The site on this archaeal glutaredoxin poses a mixed chemical problem: aromatic rings lie among charged side chains and open stretches of backbone. An 85-residue minibinder has to cover the greasy parts while leaving the polar groups with partners or with water.

Target sequence: MFTDLLEQHQGNFLVFTGRFCGYCTAAKRLLTQKELPFVEVSFDENPADLRDEVVQATMHRTVPVIFDIRGEERIFIGGFDELSKYPING

Starting binder: SNAERAADEIVDEFGFEPKDPIFAEVIDILEKNPGDLTKIAKELRKALKDIDAKDKDIDEFINFIKRNAKDLGELIQLLKKKRNQ

Predicted complex (target, then binder):
Amino acid sequence: MFTDLLEQHQGNFLVFTGRFCGYCTAAKRLLTQKELPFVEVSFDENPADLRDEVVQATMHRTVPVIFDIRGEERIFIGGFDELSKYPING
Amino acid sequence: SNAERAADEIVDEFGFEPKDPIFAEVIDILEKNPGDLTKIAKELRKALKDIDAKDKDIDEFINFIKRNAKDLGELIQLLKKKRNQ
């Protein structure tokens, strides 16, 4: 499930979100402001197993959970704080 | 207690993160409008729409707050405790 989403959405940032998440909205607004492509995946609209898989893969329990998969490398960024410091053009 | 269960449900089931600014804003709305559930509901909807929460989820949360209205004072203190941990 999780690895299929990474393959399916290659070419984007991938942002996992929750129901009442101000930092998720901040992350999406940041990516939009920088004109960067992203796909949102809501944990609430998917089976609970997806969140368990993402937590197991990243050890990151809070939302947002953000990946840079624009290139061939699948880069785990973290949450909003990490995105705000992430070298977009690096 | 019922208030402890409600505080846990806000974090565990509704998914509010204690360190997210929206969590602090929810607490502020509840605390500033004692006994005024109509104003609480209106202010919660406004704040949650501002972070693009879905109407369905906002309705569910507002109804949850209404069901816990008699314990709201204790709930507020417990939420503040979770924010500071």

The target presents R19, F20, C21, E45, T62 and V63 on loops, and G22, Y23, T25 and R29 on helical surface. All structures here are predicted, and every effect comes from comparing computed interfaces rather than from measurement. Each mutant is built on the template, the best design so far, and compared with it. Edits always refer to the binder.

## Mutant 1

What does L48F+D50A do in the binder's third helix?

Prediction: The modelled interaction stays about the same. F48 rests against target F20 as leucine does. Position 50 hydrogen-bonds to target R29 through its backbone, which alanine supplies as well as aspartate. The starting design remains the template.

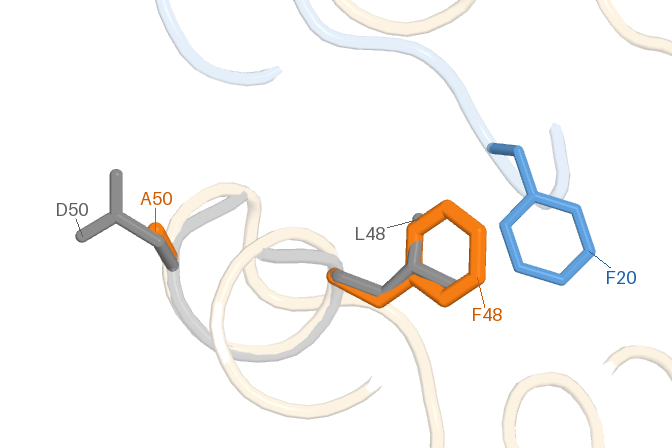
L48F+D50A with target F20, showing old side chains in gray, new ones in orange and the target in blue. Each close-up shows one of several predicted models, with close polar atoms joined by dashes; a bond that most other predictions lack is treated as absent in the text.

## Mutant 2

How does K54R, an exchange of positive side chains in a loop, fare?

Prediction: The modelled interaction holds level. Lysine forms a salt bridge with target E45, while arginine reaches both D44 and E45, and binder D52 now leans on target T25. The added contacts bring no clear gain, perhaps because exposed charges are already well served by water.

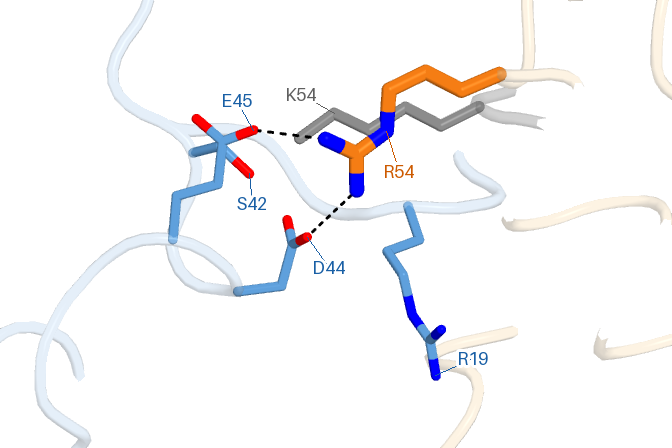
K54R with target R19, S42, D44 and E45.

## Mutant 3

What follows from I22R in the second helix?

Prediction: The modelled interaction gets weaker. Isoleucine only grazes target F20 and G22, and arginine finds no lasting partner. So little contact is lost that the cause may be indirect: isoleucine could help support the binder's own fold.

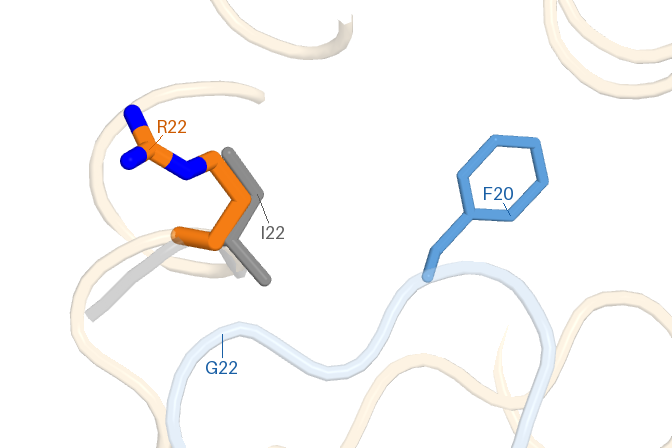
I22R with target F20 and G22.

## Mutant 4

What does L48F do alone?

Prediction: The modelled interaction is essentially unchanged. Both side chains lie against target F20, suggesting that this position accepts either an aliphatic or an aromatic hydrophobe. The template keeps leucine.

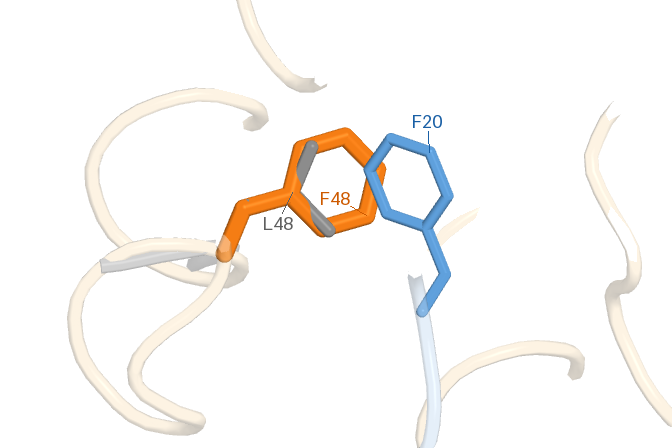
L48F with target F20.

## Mutant 5

How does D50E, a longer acid in the third helix, compare?

Prediction: The modelled interaction comes out much the same. The hydrogen bond to target R29 still uses the binder's backbone, and the extra reach produces no salt bridge.

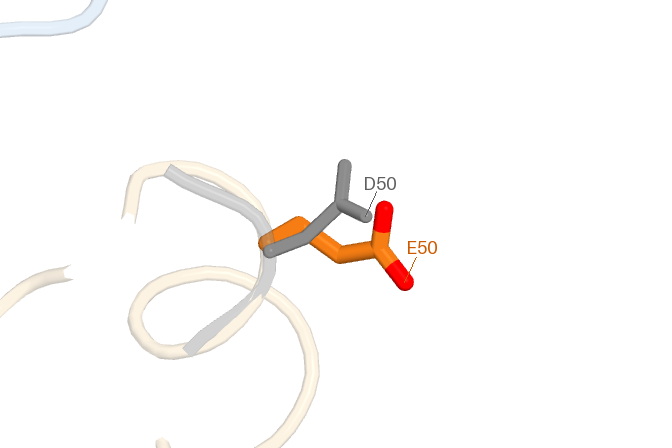
D50E, with no target residue near enough to be drawn.

## Mutant 6

What happens when E13R+K19D reverses charges in the first helix and the following loop?

Prediction: The modelled interaction shows no clear change. R13 keeps the backbone hydrogen bond to target R19, although it brings two positive charges close together. Binder position 19 only skims target Y23, whether lysine or aspartate. Both side chains are probably exposed enough to tolerate the reversal.

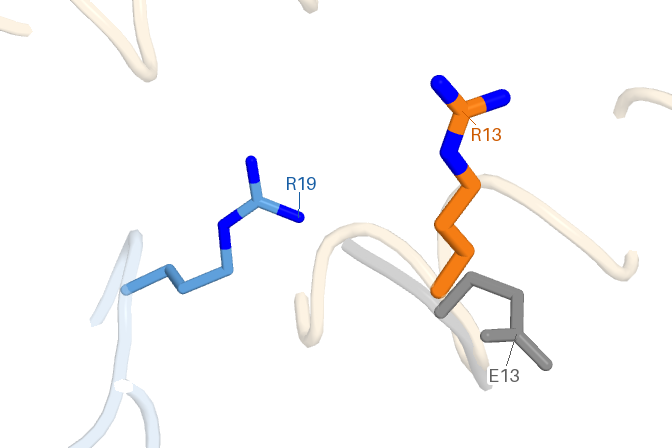
E13R with target R19.

## Mutant 7

What comes of F16S+F61I, in a loop and the fourth helix?

Prediction: The modelled interaction weakens. Both phenylalanines sit against target F20 in the template. I61 stays there, but S16 touches target C21 instead. Binder G15 gains a backbone-to-backbone hydrogen bond with target V63, and binder D52 meets target T25. These additions apparently cannot replace the two rings, though the cost cannot be split between the edits.

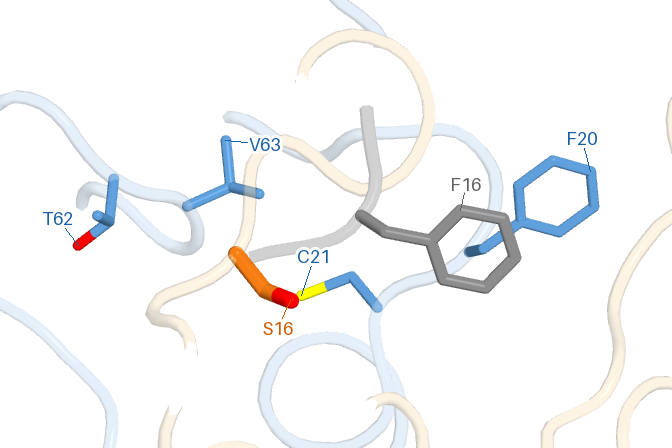
F16S with target F20, C21, T62 and V63, the old binder laid onto the new pose.

## Mutant 8

What is the effect of E13D, a shorter acid in the first helix?

Prediction: The modelled interaction is neither stronger nor weaker. Aspartate, like glutamate and arginine, preserves the hydrogen bond to target R19, as expected of a bond made by the main chain.

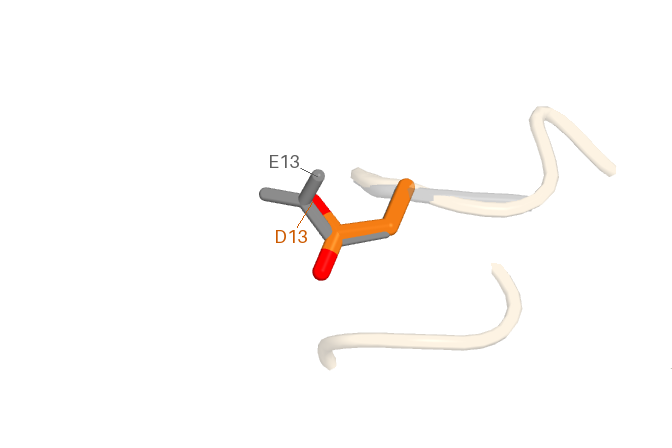
E13D, with no target residue in drawing range.

## Mutant 9

How does the binder respond to E13M+F61Q, in its first and fourth helices?

Prediction: The result is a weaker modelled interaction. M13 loses the backbone hydrogen bond and only brushes target R19. Q61 still touches target F20, but a polar amide is probably a poorer neighbour for that ring than phenylalanine. Either edit, or both, could be responsible.

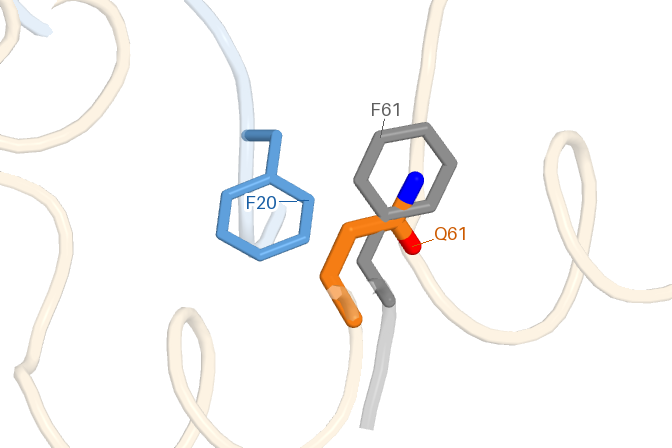
F61Q with target F20.

## Mutant 10

What about F16Y+D57L, in a loop and the fourth helix?

Prediction: The modelled interaction becomes weaker. Y16 leaves target F20 for target R51. L57 still lies against target R19 and F20 but cannot form aspartate's salt bridge to R19, and binder E60 loses its bridge too. Binder E13 gains packing and a salt bridge with R19, plus a backbone-to-backbone bond with F20. The pair seems to rearrange the interface around this target loop, and no single contact can be blamed.

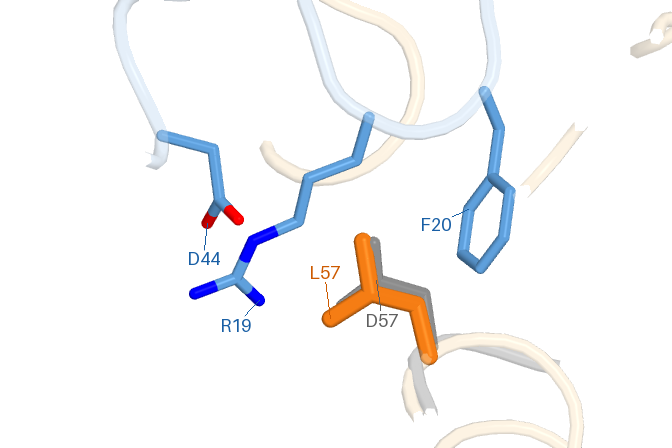
D57L with target R19, F20 and D44.

## Mutant 11

What does D50A+D52E do at the end of the third helix and in the loop beyond?

Prediction: The modelled interaction gets stronger. A50 retains the backbone bond to target R29. E52 keeps the salt bridge to R29 and also rests on target T25, plausibly because its extra methylene lets it do both comfortably. Neither edit is tested alone, and D52 touches T25 in mutants 2 and 7 without a net gain, so the credit belongs to the pair. This becomes the template.

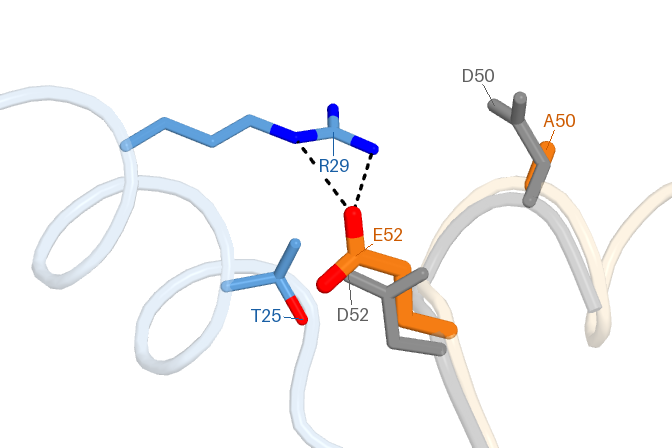
D50A+D52E with target T25 and R29.

## Mutant 12

How does F14Y+K66R, in the first and fourth helices, turn out?

Prediction: The modelled interaction remains about where it was. Y14 keeps a ring against target F20, with apparent room for its hydroxyl. Position 66 has no persistent target contact as lysine or arginine. Neither edit is kept.

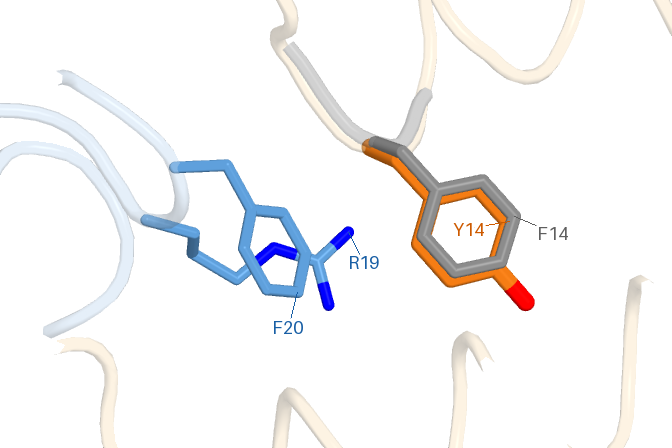
F14Y with target R19 and F20.

## Mutant 13

What happens when D57W+I58F places two aromatics side by side in the fourth helix?

Prediction: The modelled interaction gets far weaker. In the template, D57 touches target R19 and F20 and pairs with R19's charge, while I58 just reaches F20. The mutant cannot be placed reliably on the target, so its contacts are unknown. Crowding of the interface or the binder's core is a plausible cause.

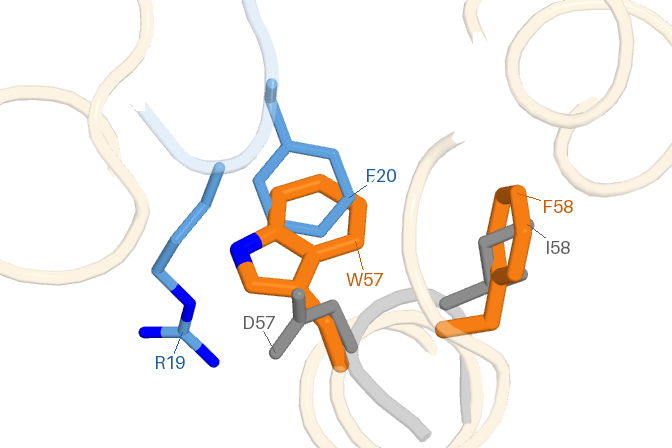
D57W+I58F with target R19 and F20, the mutant laid onto the template's pose.

## Mutant 14

What does A53V do in the loop between the third and fourth helices?

Prediction: The modelled interaction strengthens. Alanine already touches target F20, and valine offers the ring two more methyl groups. Binder I51 gives up its own contact with F20, suggesting that valine takes over that space and fills it more snugly. A53V joins the template.

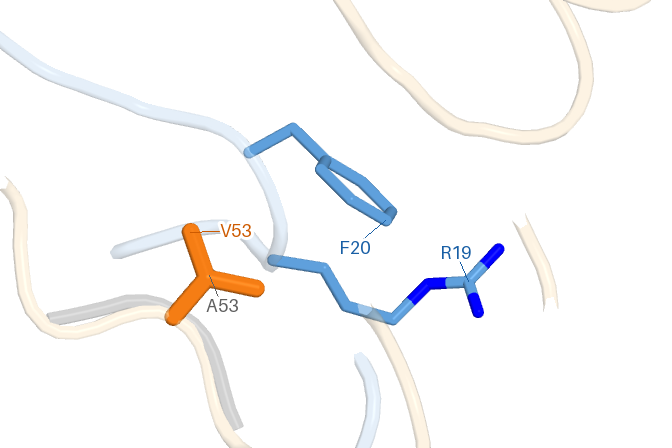
A53V with target R19 and F20.

## Mutant 15

How does E17Q+A50K, in a loop and the third helix, compare?

Prediction: This pair makes the modelled interaction stronger. E17 lies against target T62, whereas Q17 touches T62 and V63 and hydrogen-bonds to the V63 backbone. An amide can donate a hydrogen bond as well as accept one, which may suit exposed backbone better than a carboxylate does. K50 keeps the usual backbone bond to target R29. The visible change is at position 17, but the edits are not separated, and both enter the template.

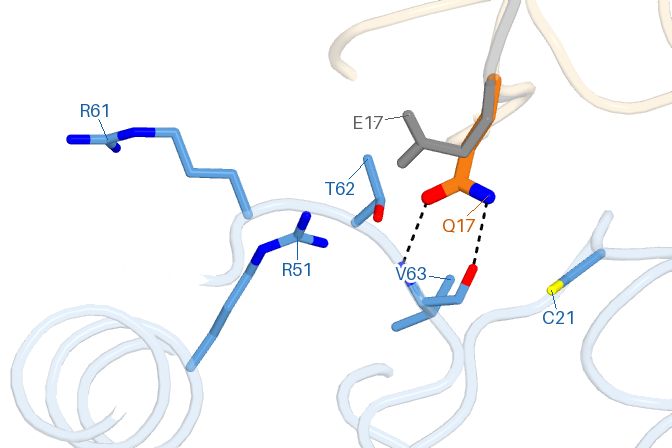
E17Q with target C21, R51, R61, T62 and V63.

## Mutant 16

What is the effect of F16M in the loop after the first helix?

Prediction: The modelled interaction turns weaker. Methionine still touches target F20, but a flexible chain probably matches the ring less well than a flat phenyl group. This single edit supports a preference for phenylalanine that the paired serine and tyrosine mutants could only suggest.

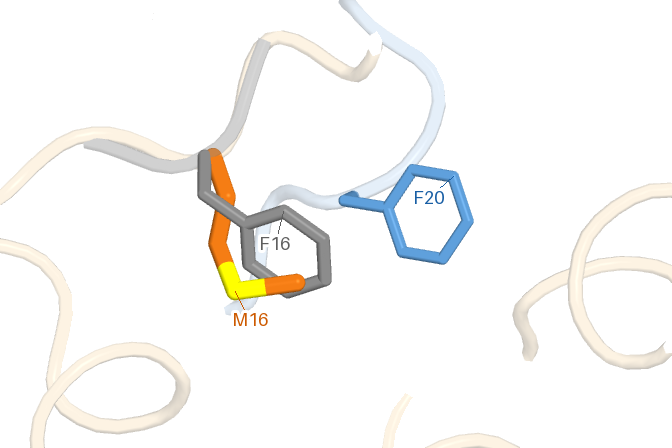
F16M with target F20.

## Mutant 17

What happens when D57N removes a charge from the fourth helix?

Prediction: The modelled interaction hardly moves. Asparagine stays against target R19 and F20 but lacks the salt bridge to R19. That bridge therefore looks dispensable here. Compact, polar shape may matter more, which would fit the paired leucine and tryptophan mutants. The template keeps aspartate.

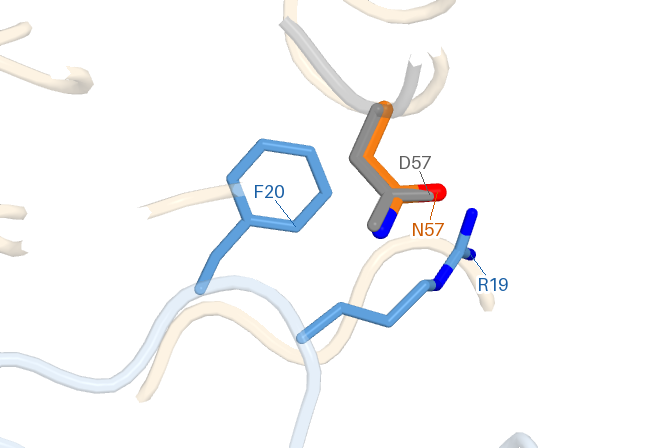
D57N with target R19 and F20.

## Mutant 18

What follows from G15S, just past the first helix?

Prediction: The modelled interaction gets weaker. Glycine has only a glancing contact with target F20, and serine adds an equally faint one with target D44. These contacts do not explain the loss. Glycine may allow a backbone turn that positions binder F14 and F16.

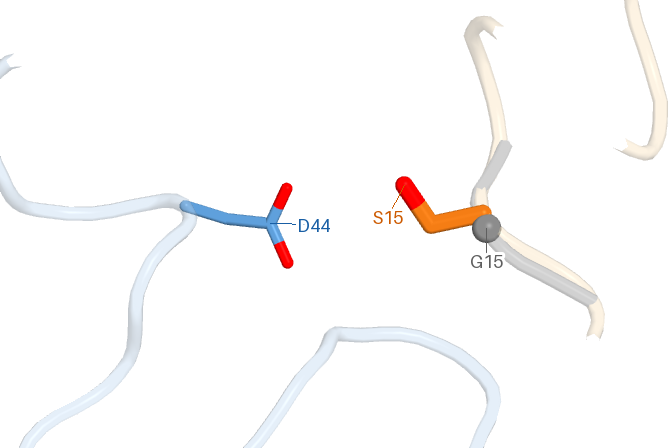
G15S with target D44.

## What this target wants

The best design is mutant 15, which differs from the start by E17Q+D50K+D52E+A53V. Its modelled interaction is far stronger than the starting binder's, and its interface is predicted with confidence.

Final binder: SNAERAADEIVDEFGFQPKDPIFAEVIDILEKNPGDLTKIAKELRKALKKIEVKDKDIDEFINFIKRNAKDLGELIQLLKKKRNQ

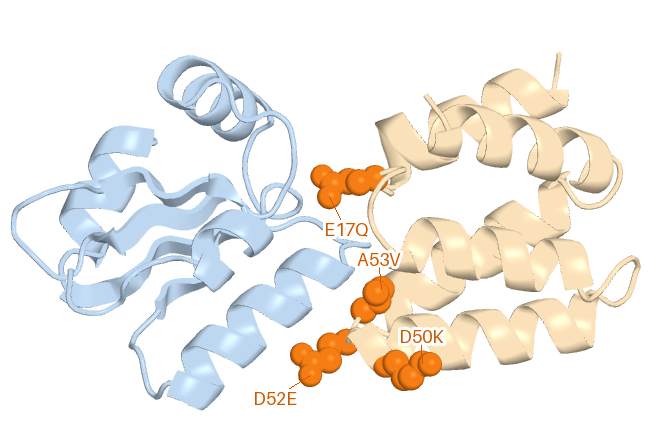
The final complex, with the target in pale blue, the binder in pale orange and side chains changed from the start as orange spheres.

The predictions favor a close hydrophobic cradle for target F20, built from binder F14, F16, L48, V53 and F61. Position 16 does best as phenylalanine, and position 53 prefers valine to alanine. Tyrosine is tolerated at 14 and phenylalanine at 48. Both mutants that replace F61 have weaker modelled interactions, though each carries a second edit.

Around this cradle, the predictions favor polar side chains that also pack: binder Q17 at target T62 and V63, and binder E52 at target T25 and R29, each gained as part of a pair. Position 57 suits a compact aspartate or asparagine beside target R19. Binder K54 and E60 pair with target E45 and R19, and arginine serves equally at 54. Positions 13 and 50 bond through their backbones and accept several side chains. Binder D20, P21 and I51 cover target G22, Y23 and T25 between them, but are never edited.

The predictions argue against replacing binder F16, putting serine at 15 or arginine at 22, and loading 57 and 58 with large aromatics together. An extra salt bridge alone is no assurance of stronger predicted binding.